The nanobody covered a largely hydrophobic surface of a DUF2249 domain-containing protein from Motiliproteus, where helices, strands and proline-rich loops came together, with a few charged side chains around the edge. Every binding effect described here is a prediction drawn from modeled structures, and nothing was measured.

Target sequence: MLDPDRLDAIELDVSELEPPEPLLEVFKALCQLPAGHRLQVTHRRIPYPLFEMLALSGYHHRYEQQLQQVLIQIWPGDSADPDALARLVSAAGPCE

Starting nanobody, numbered sequentially rather than by an antibody scheme: DVQLVESGGGSVQAGGSLRLSCAASGKYSKILMMGWFRQAPGKEREGVAAGLRFNDKAYYADSVKGRFTVSLDNAENTVYLQMNSLKPEDTALYYCAASSDLFGDVFDPDSYQYWGQGTQVTVSS

This is the structural model for those sequences.
């Protein structure tokens, strides 16, 4: 199991995007996530439904509520499956 | 784009049951969550129940927990709301809603992009 505190962050701010763009941007970033990295996402609210999709695709998460925003960390688990993620986000298409 | 059509509303005595249906048509393959909202006269629209299309997770407002059950039939592209032990306080116009995003609060109307026209539920004492 990867220790997220030892991974370098790729930062993504989706707080000003309109649906479904936050989901599509996170999907694209996860498809392109380099080894040794975590994705750090900034948004306005805790996206509990997203966490269900991440778990099904083998990704771990944690979040922190800040004063005006939520910071979400996403990183691959041992079973991370980008093809499973792509199937769940059908509008996004396959990872490239 | 996506059209939602509710059915199943009506009048029932307190303690009774109703089952609402909401059929999705159009470009619904992008829909990831579906929910039910209601609005009583003089009140703000409130979330009632919601479900995700890719697992069995369901969410309920405290006022309906244990009495209402949401379910999704992906083969029929339909979401249901089984309402049991109905109370006069459940009287409202019930709306089906759908979202192609996962970044919203399931009970925030702004998290949903597609809405039905609503079906009236009236519960008499």

In the starting model, CDR3 placed Phe103 in a pocket running from the target's Val14, Val26 and Val41 to Pro47 and Leu50, with binder Leu102 alongside. CDR2 lay across the target's Glu52 helix, and CDR1 reached target Ser90. Each trial was built on the best design so far, called the parent, and compared with it.

Trial 1 combined L102I and V106P in CDR3. Leu102 had packed against the target's Leu23, Pro49, Leu50 and Met53, sharing a backbone hydrogen bond with Leu50, while Val106 touched Pro49. Predicted affinity decreased sharply. Ile102 lost target Leu23, and binder Asp101 lost its hydrogen bond to that residue's backbone. Both new residues restrict backbone geometry, so either may have distorted the loop.

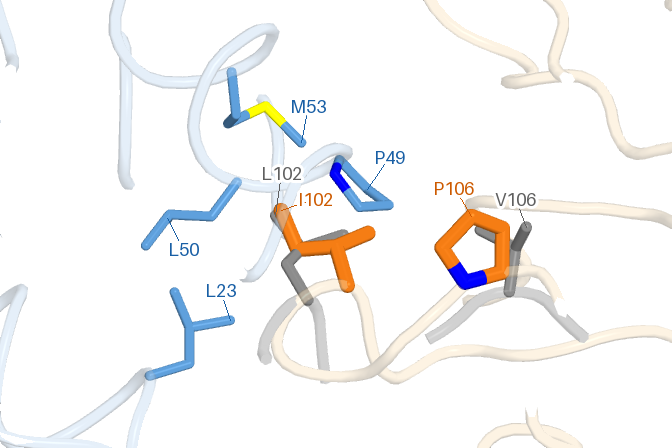
L102I and V106P near target Leu23, Pro49, Leu50 and Met53, with old side chains gray, new ones orange and target residues blue. In every panel, a dashed line is a polar contact in that particular model; only those that persist from model to model count as bonds in the text.

Trial 2 made the CDR3 substitutions D101N and D108E. Asp101 had rested on the target's Pro19 and Pro20 and hydrogen-bonded to the Leu23 backbone; Asp108 formed a salt bridge with target Arg45. The pair was computed to be strongly unfavorable. Asn101 kept only Pro19, and Glu108 touched Arg45 without the bridge. A neutral amide may accept a backbone hydrogen bond less well than a carboxylate, though neither substitution was isolated.

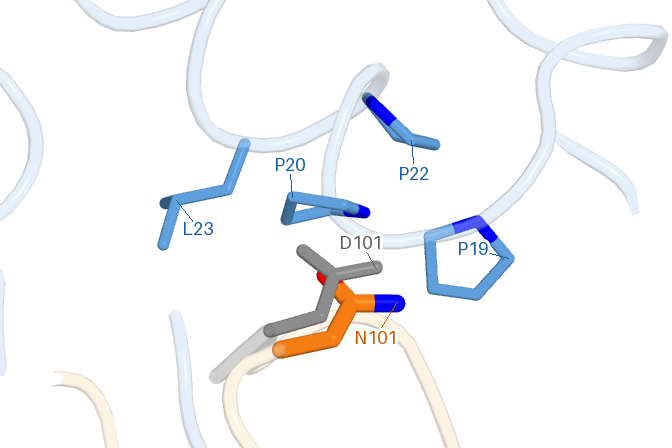
D101N beside target Pro19, Pro20, Pro22 and Leu23.

Trial 3 tested L102I alone, in the site bounded by target Leu23, Pro49, Leu50 and Met53. It was predicted to weaken binding. Isoleucine reached the same neighbors, but the backbone bond to Leu50 disappeared, as did binder Asp101's bond to Leu23. Branching next to the backbone probably suited this loop less well than leucine's shape.

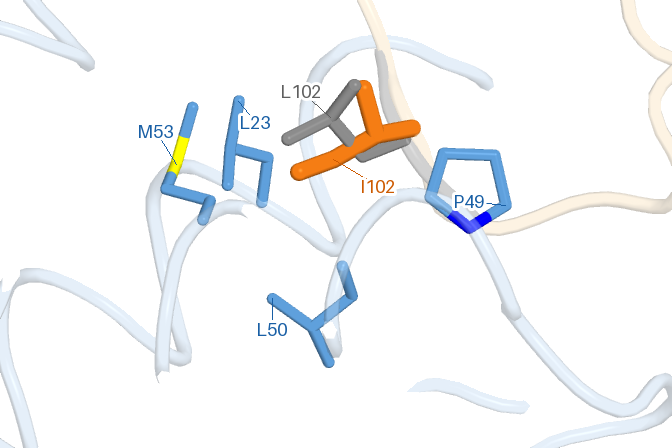
L102I among target Leu23, Pro49, Leu50 and Met53.

Trial 4 paired L102I with F103W. Beside Leu102's site, Phe103 had contacted the target's Val14, Pro22, Leu23, Val26, Val41, His43, Pro47 and Leu50. The variant was far inferior by the score. The binder shifted: Trp103 left the valines and moved toward target Arg45, and Ile102 retained only Leu23. The indole may have been too large for the pocket.

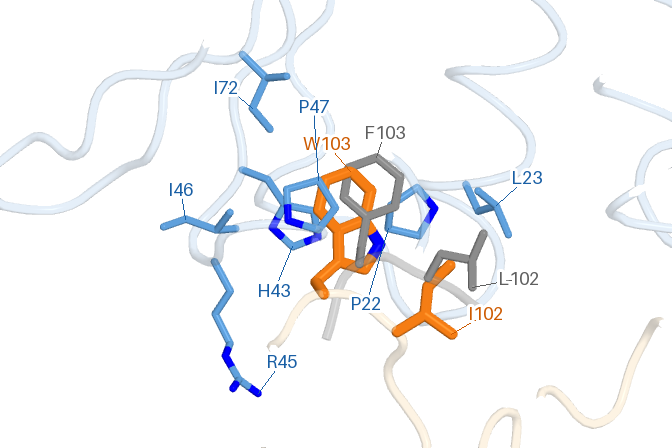
F103W and L102I with target Pro22, Leu23, His43, Arg45 and Pro47.

Trial 5 introduced L102W where leucine had nestled against target Leu50 and its neighbors. This was predicted to diminish binding greatly. Tryptophan kept the backbone bond and reached target Val89 but stopped packing against Leu50, while binder Phe54 lost target Met53 and Leu88. The broad ring apparently disturbed the surrounding fit.

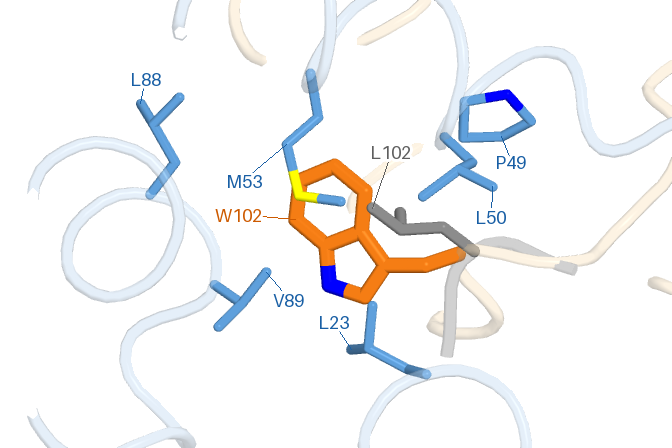
L102W with target Leu23, Pro49, Leu50, Met53 and Val89.

Trial 6 joined L32K in CDR1 with F103L. Leu32 had only grazed the target's Leu23 and Leu88, whereas Phe103 filled the pocket. Predicted affinity increased, and this design became the parent. Lys32 lay against target Val89. Leu103 gave up the pocket's valines but kept its other contacts, and its backbone gained a hydrogen bond to target His43. A smaller side chain may have let the loop settle, although Lys32 could equally have supplied the gain.

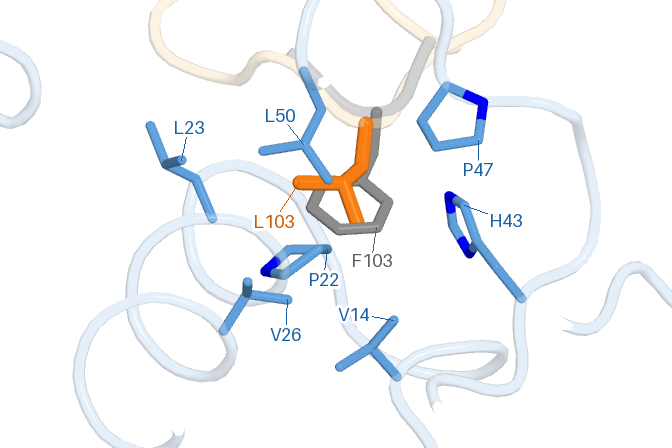
F103L amid target Val14, Pro22, Leu23, Val26, His43, Pro47 and Leu50.

Trial 7 applied D108T to the aspartate that paired with target Arg45. Predicted binding was essentially unchanged, and the parent was retained. Thr108 made no lasting target contact. The salt bridge therefore seemed to contribute little, perhaps because water competes well for charges at an interface's edge.

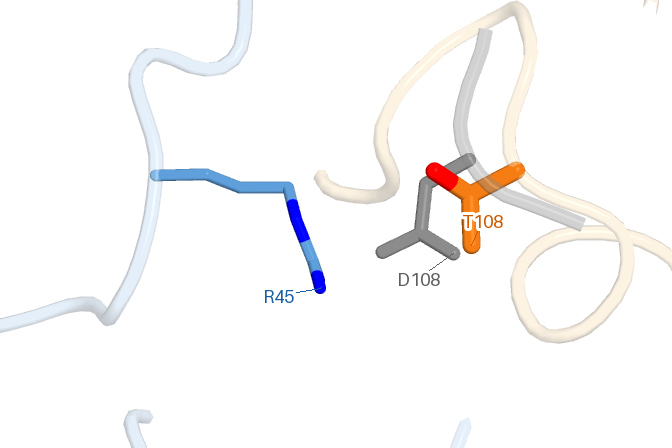
D108T next to target Arg45.

Trial 8 combined L102Y with D105E. Leu102 had occupied its hydrophobic site by target Leu50, and Asp105 leaned on target Arg45. The combination was computed to be unfavorable. Glu105 added a hydrogen bond to the target's Ile46 backbone, but Tyr102, like tryptophan, lost the packing against Leu50. Binder Asn55 also lost its bond to target Glu52. These losses plausibly outweighed the new bond.

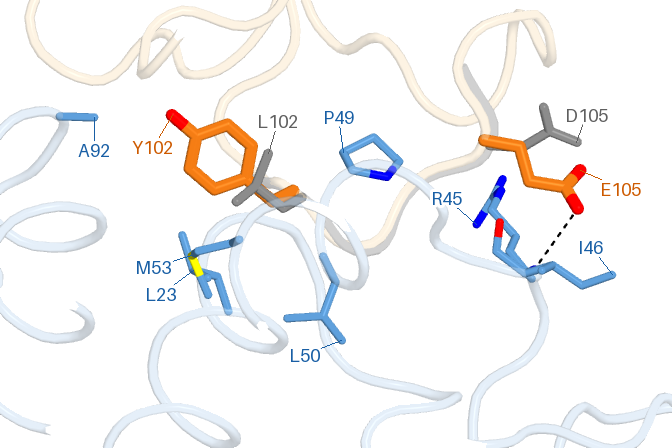
L102Y and D105E with target Leu23, Arg45, Ile46, Pro49, Leu50 and Met53.

Trial 9 brought together Y59D in CDR2 and S111G in CDR3. Tyr59 had brushed the target's Tyr48, Pro49 and Glu52, and Ser111 lay lightly against Arg45. Predicted affinity fell steeply, and the complex could not be modeled reliably. Charge repulsion from Glu52 or a looser CDR3 could have been responsible, but the slight original contacts did not explain the result.

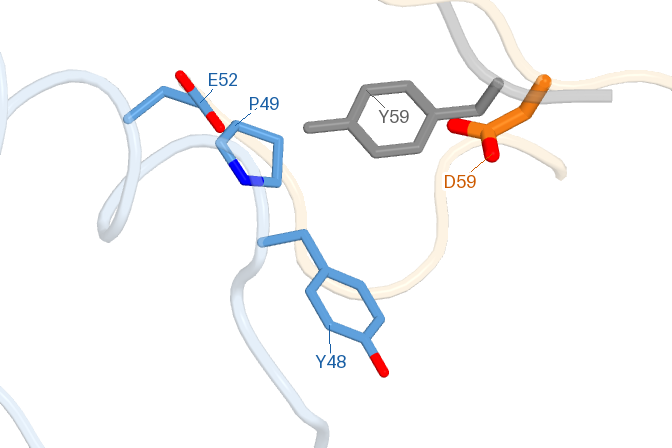
Y59D near target Tyr48, Pro49 and Glu52.

Trial 10 changed CDR2 with L52V and Y59R. Binder Leu52 had packed against the target's Pro49 and Glu52, which Tyr59 also skimmed. The substitutions were predicted to weaken binding severely, and no dependable binding mode emerged. Shortening the leucine or removing the ring may have taken support from CDR2.

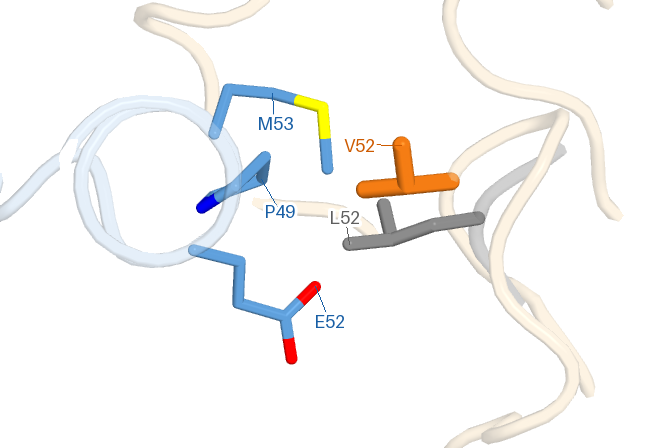
L52V by target Pro49, Glu52 and Met53.

Trial 11 made S99T at a CDR3 serine with no persistent target contact. It was predicted to boost binding and was carried forward. Thr99 merely brushed target Pro19, but binder Leu103 now reached Val26 in the target's pocket. The extra methyl group may have acted indirectly by steadying the loop.

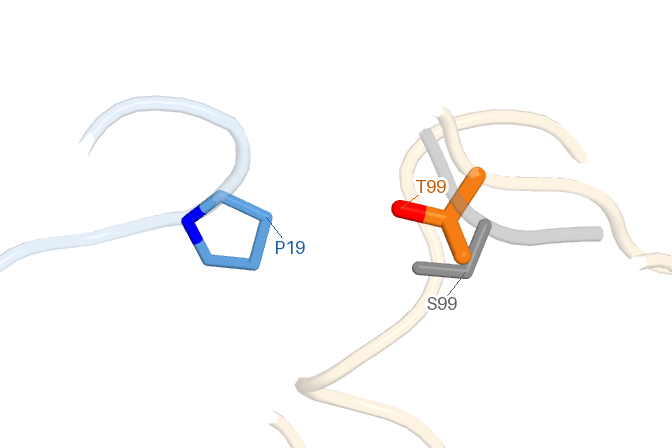
S99T near target Pro19.

Trial 12 coupled Y59A with L103Y. Tyr59 had sat at the fringe by target Tyr48, and Leu103 in the pocket, bonded through its backbone to target His43. The result was computed to be highly unfavorable, with the binder's placement uncertain. Burying a hydroxyl among hydrophobic groups could be costly, but every variant lacking Tyr59 had lost a reliable placement, so either substitution might have been the cause.

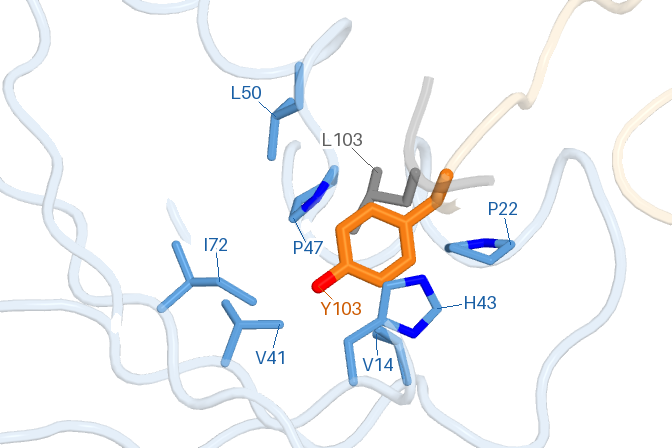
L103Y overlaid on the parent's pose, with target Val14, Pro22, Val41, His43, Pro47 and Leu50.

Trial 13 tried K30G in CDR1, where lysine had made only glancing contact with target Ser90. Predicted affinity stayed about level, so the parent stood. Glycine kept the same faint contact, suggesting that the lysine side chain added little.

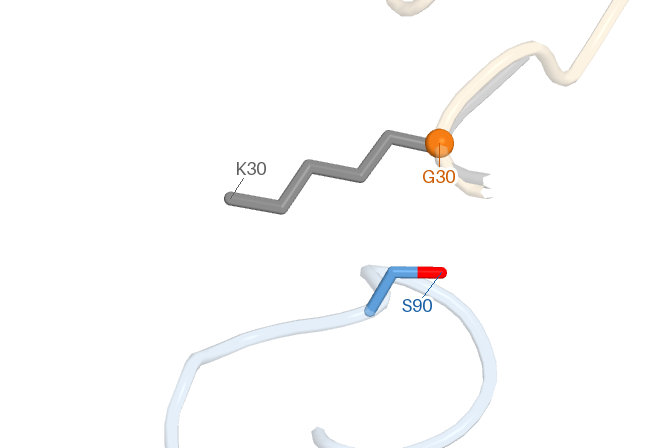
K30G beside target Ser90.

Trial 14 combined K30T and T99Y, replacing residues that had lightly touched the target's Ser90 and Pro19, respectively. Predicted affinity decreased drastically, and the model settled on no trustworthy arrangement. Since position 30 had tolerated glycine, a bulky ring at the base of CDR3 was the likelier cause, though it was not tested alone.

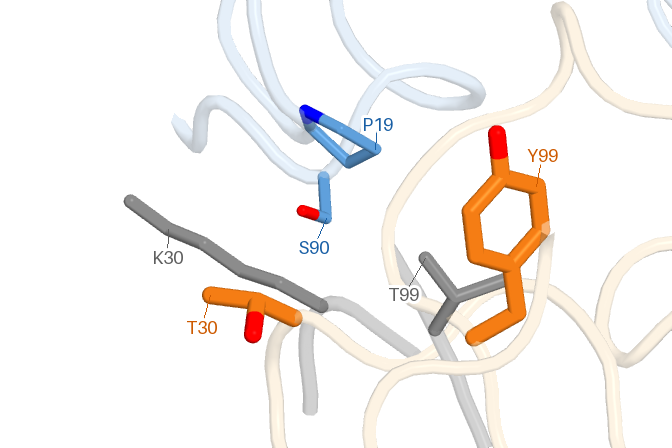
K30T and T99Y with target Pro19 and Ser90.

Trial 15 placed L102S in the site lined by target Leu23, Pro49, Leu50 and Met53. It was predicted to diminish binding. Serine preserved the backbone bond but no longer packed against Leu50 or Met53. That bond evidently could not substitute for a well-fitted hydrophobic side chain.

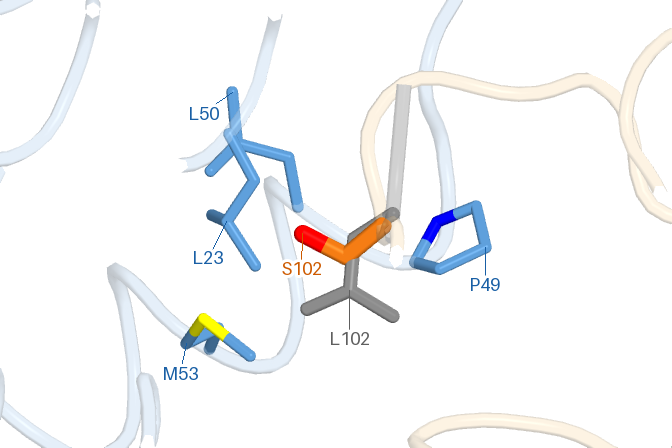
L102S among target Leu23, Pro49, Leu50 and Met53.

Trial 16 paired K32I with L103M. Lys32 had lain along the target's Met53 and Val89, and Leu103 spanned the pocket from Val26 to Pro47. The design was markedly inferior by the score. Ile32 touched target Pro49 instead, Met103 lost Val26 and Pro47, and binder Asp101 slipped off target Pro20 and Pro22. Lysine's reach, leucine's compact shape or both may have mattered.

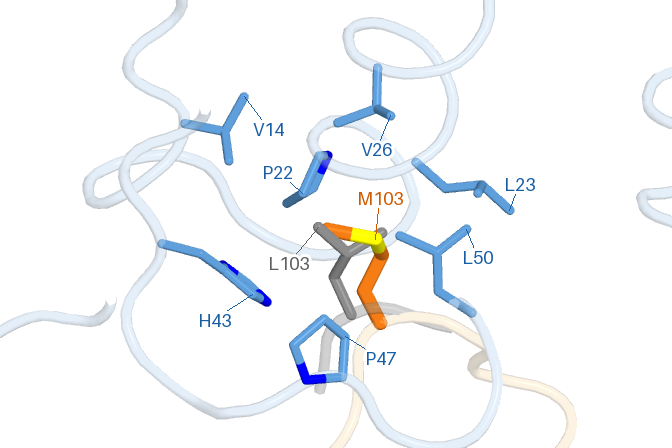
L103M amid target Pro22, Leu23, Val26, His43, Pro47 and Leu50.

Trial 17 introduced S100Y at a CDR3 serine that had grazed target Pro20 and Leu23. It was predicted to weaken binding substantially. Tyr100 packed against Pro20, but binder Leu103 lost target Val26 and the salt bridge to target Arg45 opened. The rigid ring may have gained its contact by displacing the loop.

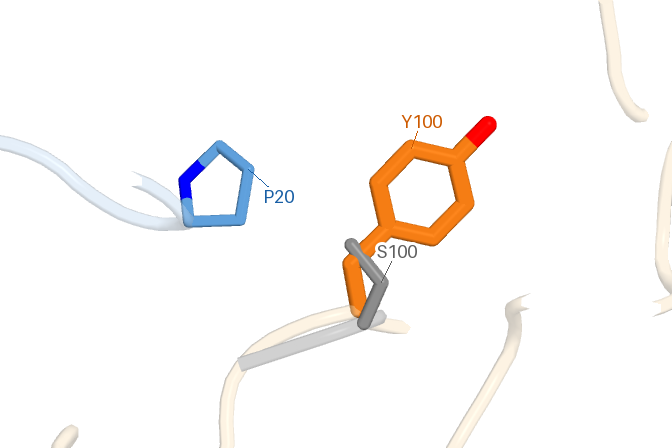
S100Y next to target Pro20.

Trial 18 combined S100R and G104I. Ser100 had lain near the target's Pro20 and Leu23, and Gly104 just reached Arg45 and Pro49. The pair was predicted to strengthen binding and became the parent. Arg100 packed against Pro20 and Ile104 against Pro49, with no losses elsewhere. Flexible arginine may have fitted where tyrosine could not, and isoleucine added hydrophobic surface, but their contributions were not separated.

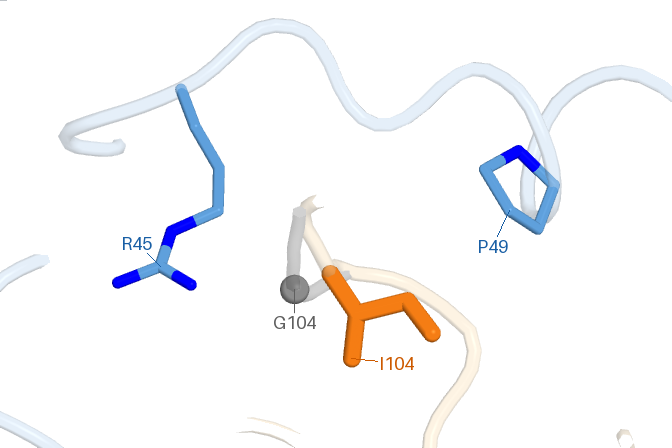
G104I near target Arg45 and Pro49.

Trial 19 made L52R at the CDR2 leucine resting against target Glu52. Predicted affinity decreased heavily, and no credible pose was obtained. Although arginine could in principle pair with the glutamate, the position probably required a compact nonpolar side chain.

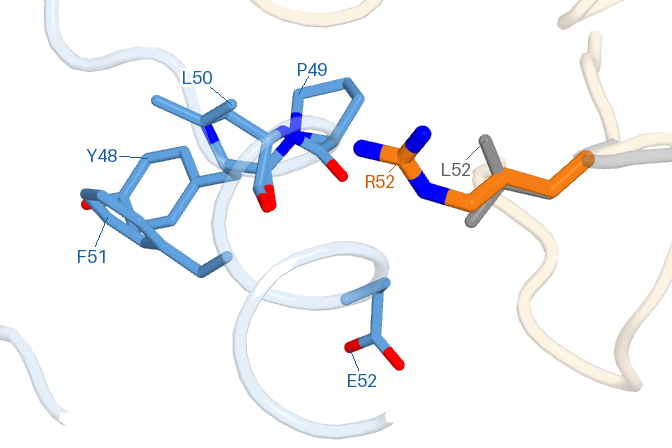
L52R overlaid on the parent's pose, with target Tyr48, Pro49, Leu50, Phe51 and Glu52.

The best design overall came from trial 18 and carried L32K, S99T, S100R, F103L and G104I. Its interface was modeled with confidence, and its predicted binding was far stronger than that of the starting nanobody.

Final sequence: DVQLVESGGGSVQAGGSLRLSCAASGKYSKIKMMGWFRQAPGKEREGVAAGLRFNDKAYYADSVKGRFTVSLDNAENTVYLQMNSLKPEDTALYYCAATRDLLIDVFDPDSYQYWGQGTQVTVSS

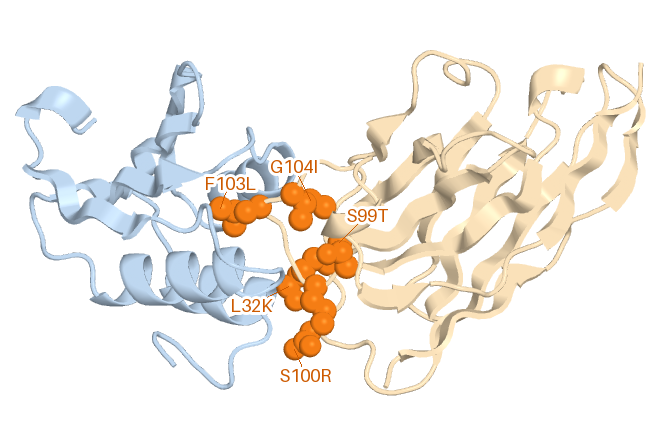
The final complex, with the target pale blue, the binder pale orange and side chains that differ from the start as orange spheres.

Against this target, the predictions favored a closely fitted hydrophobic CDR3 tip. Binder position 102 did best as leucine, packed against target Leu50 and Met53, while branching near the backbone, aromatic rings and serine all fared worse. Leucine at 103, adopted together with Lys32, suited the pocket by target Val26 and His43, and variants carrying tryptophan, tyrosine or methionine there did poorly, always alongside another substitution. Around the tip, the models favored Thr99, the pairing of Arg100 with Ile104 against the target's prolines, and keeping Asp101 bonded to the target's Leu23 backbone.

In CDR2, the predictions supported keeping Leu52 and, less certainly, Tyr59; Phe54 packed against the target's Glu52 helix but was never varied. The binder's Lys30 side chain and Asp108 salt bridge appeared dispensable. The computed results argued against arginine at binder position 52, tyrosine at 100 and probably 99, and any added edge contact that came at the expense of the packing of Leu102 and Leu103.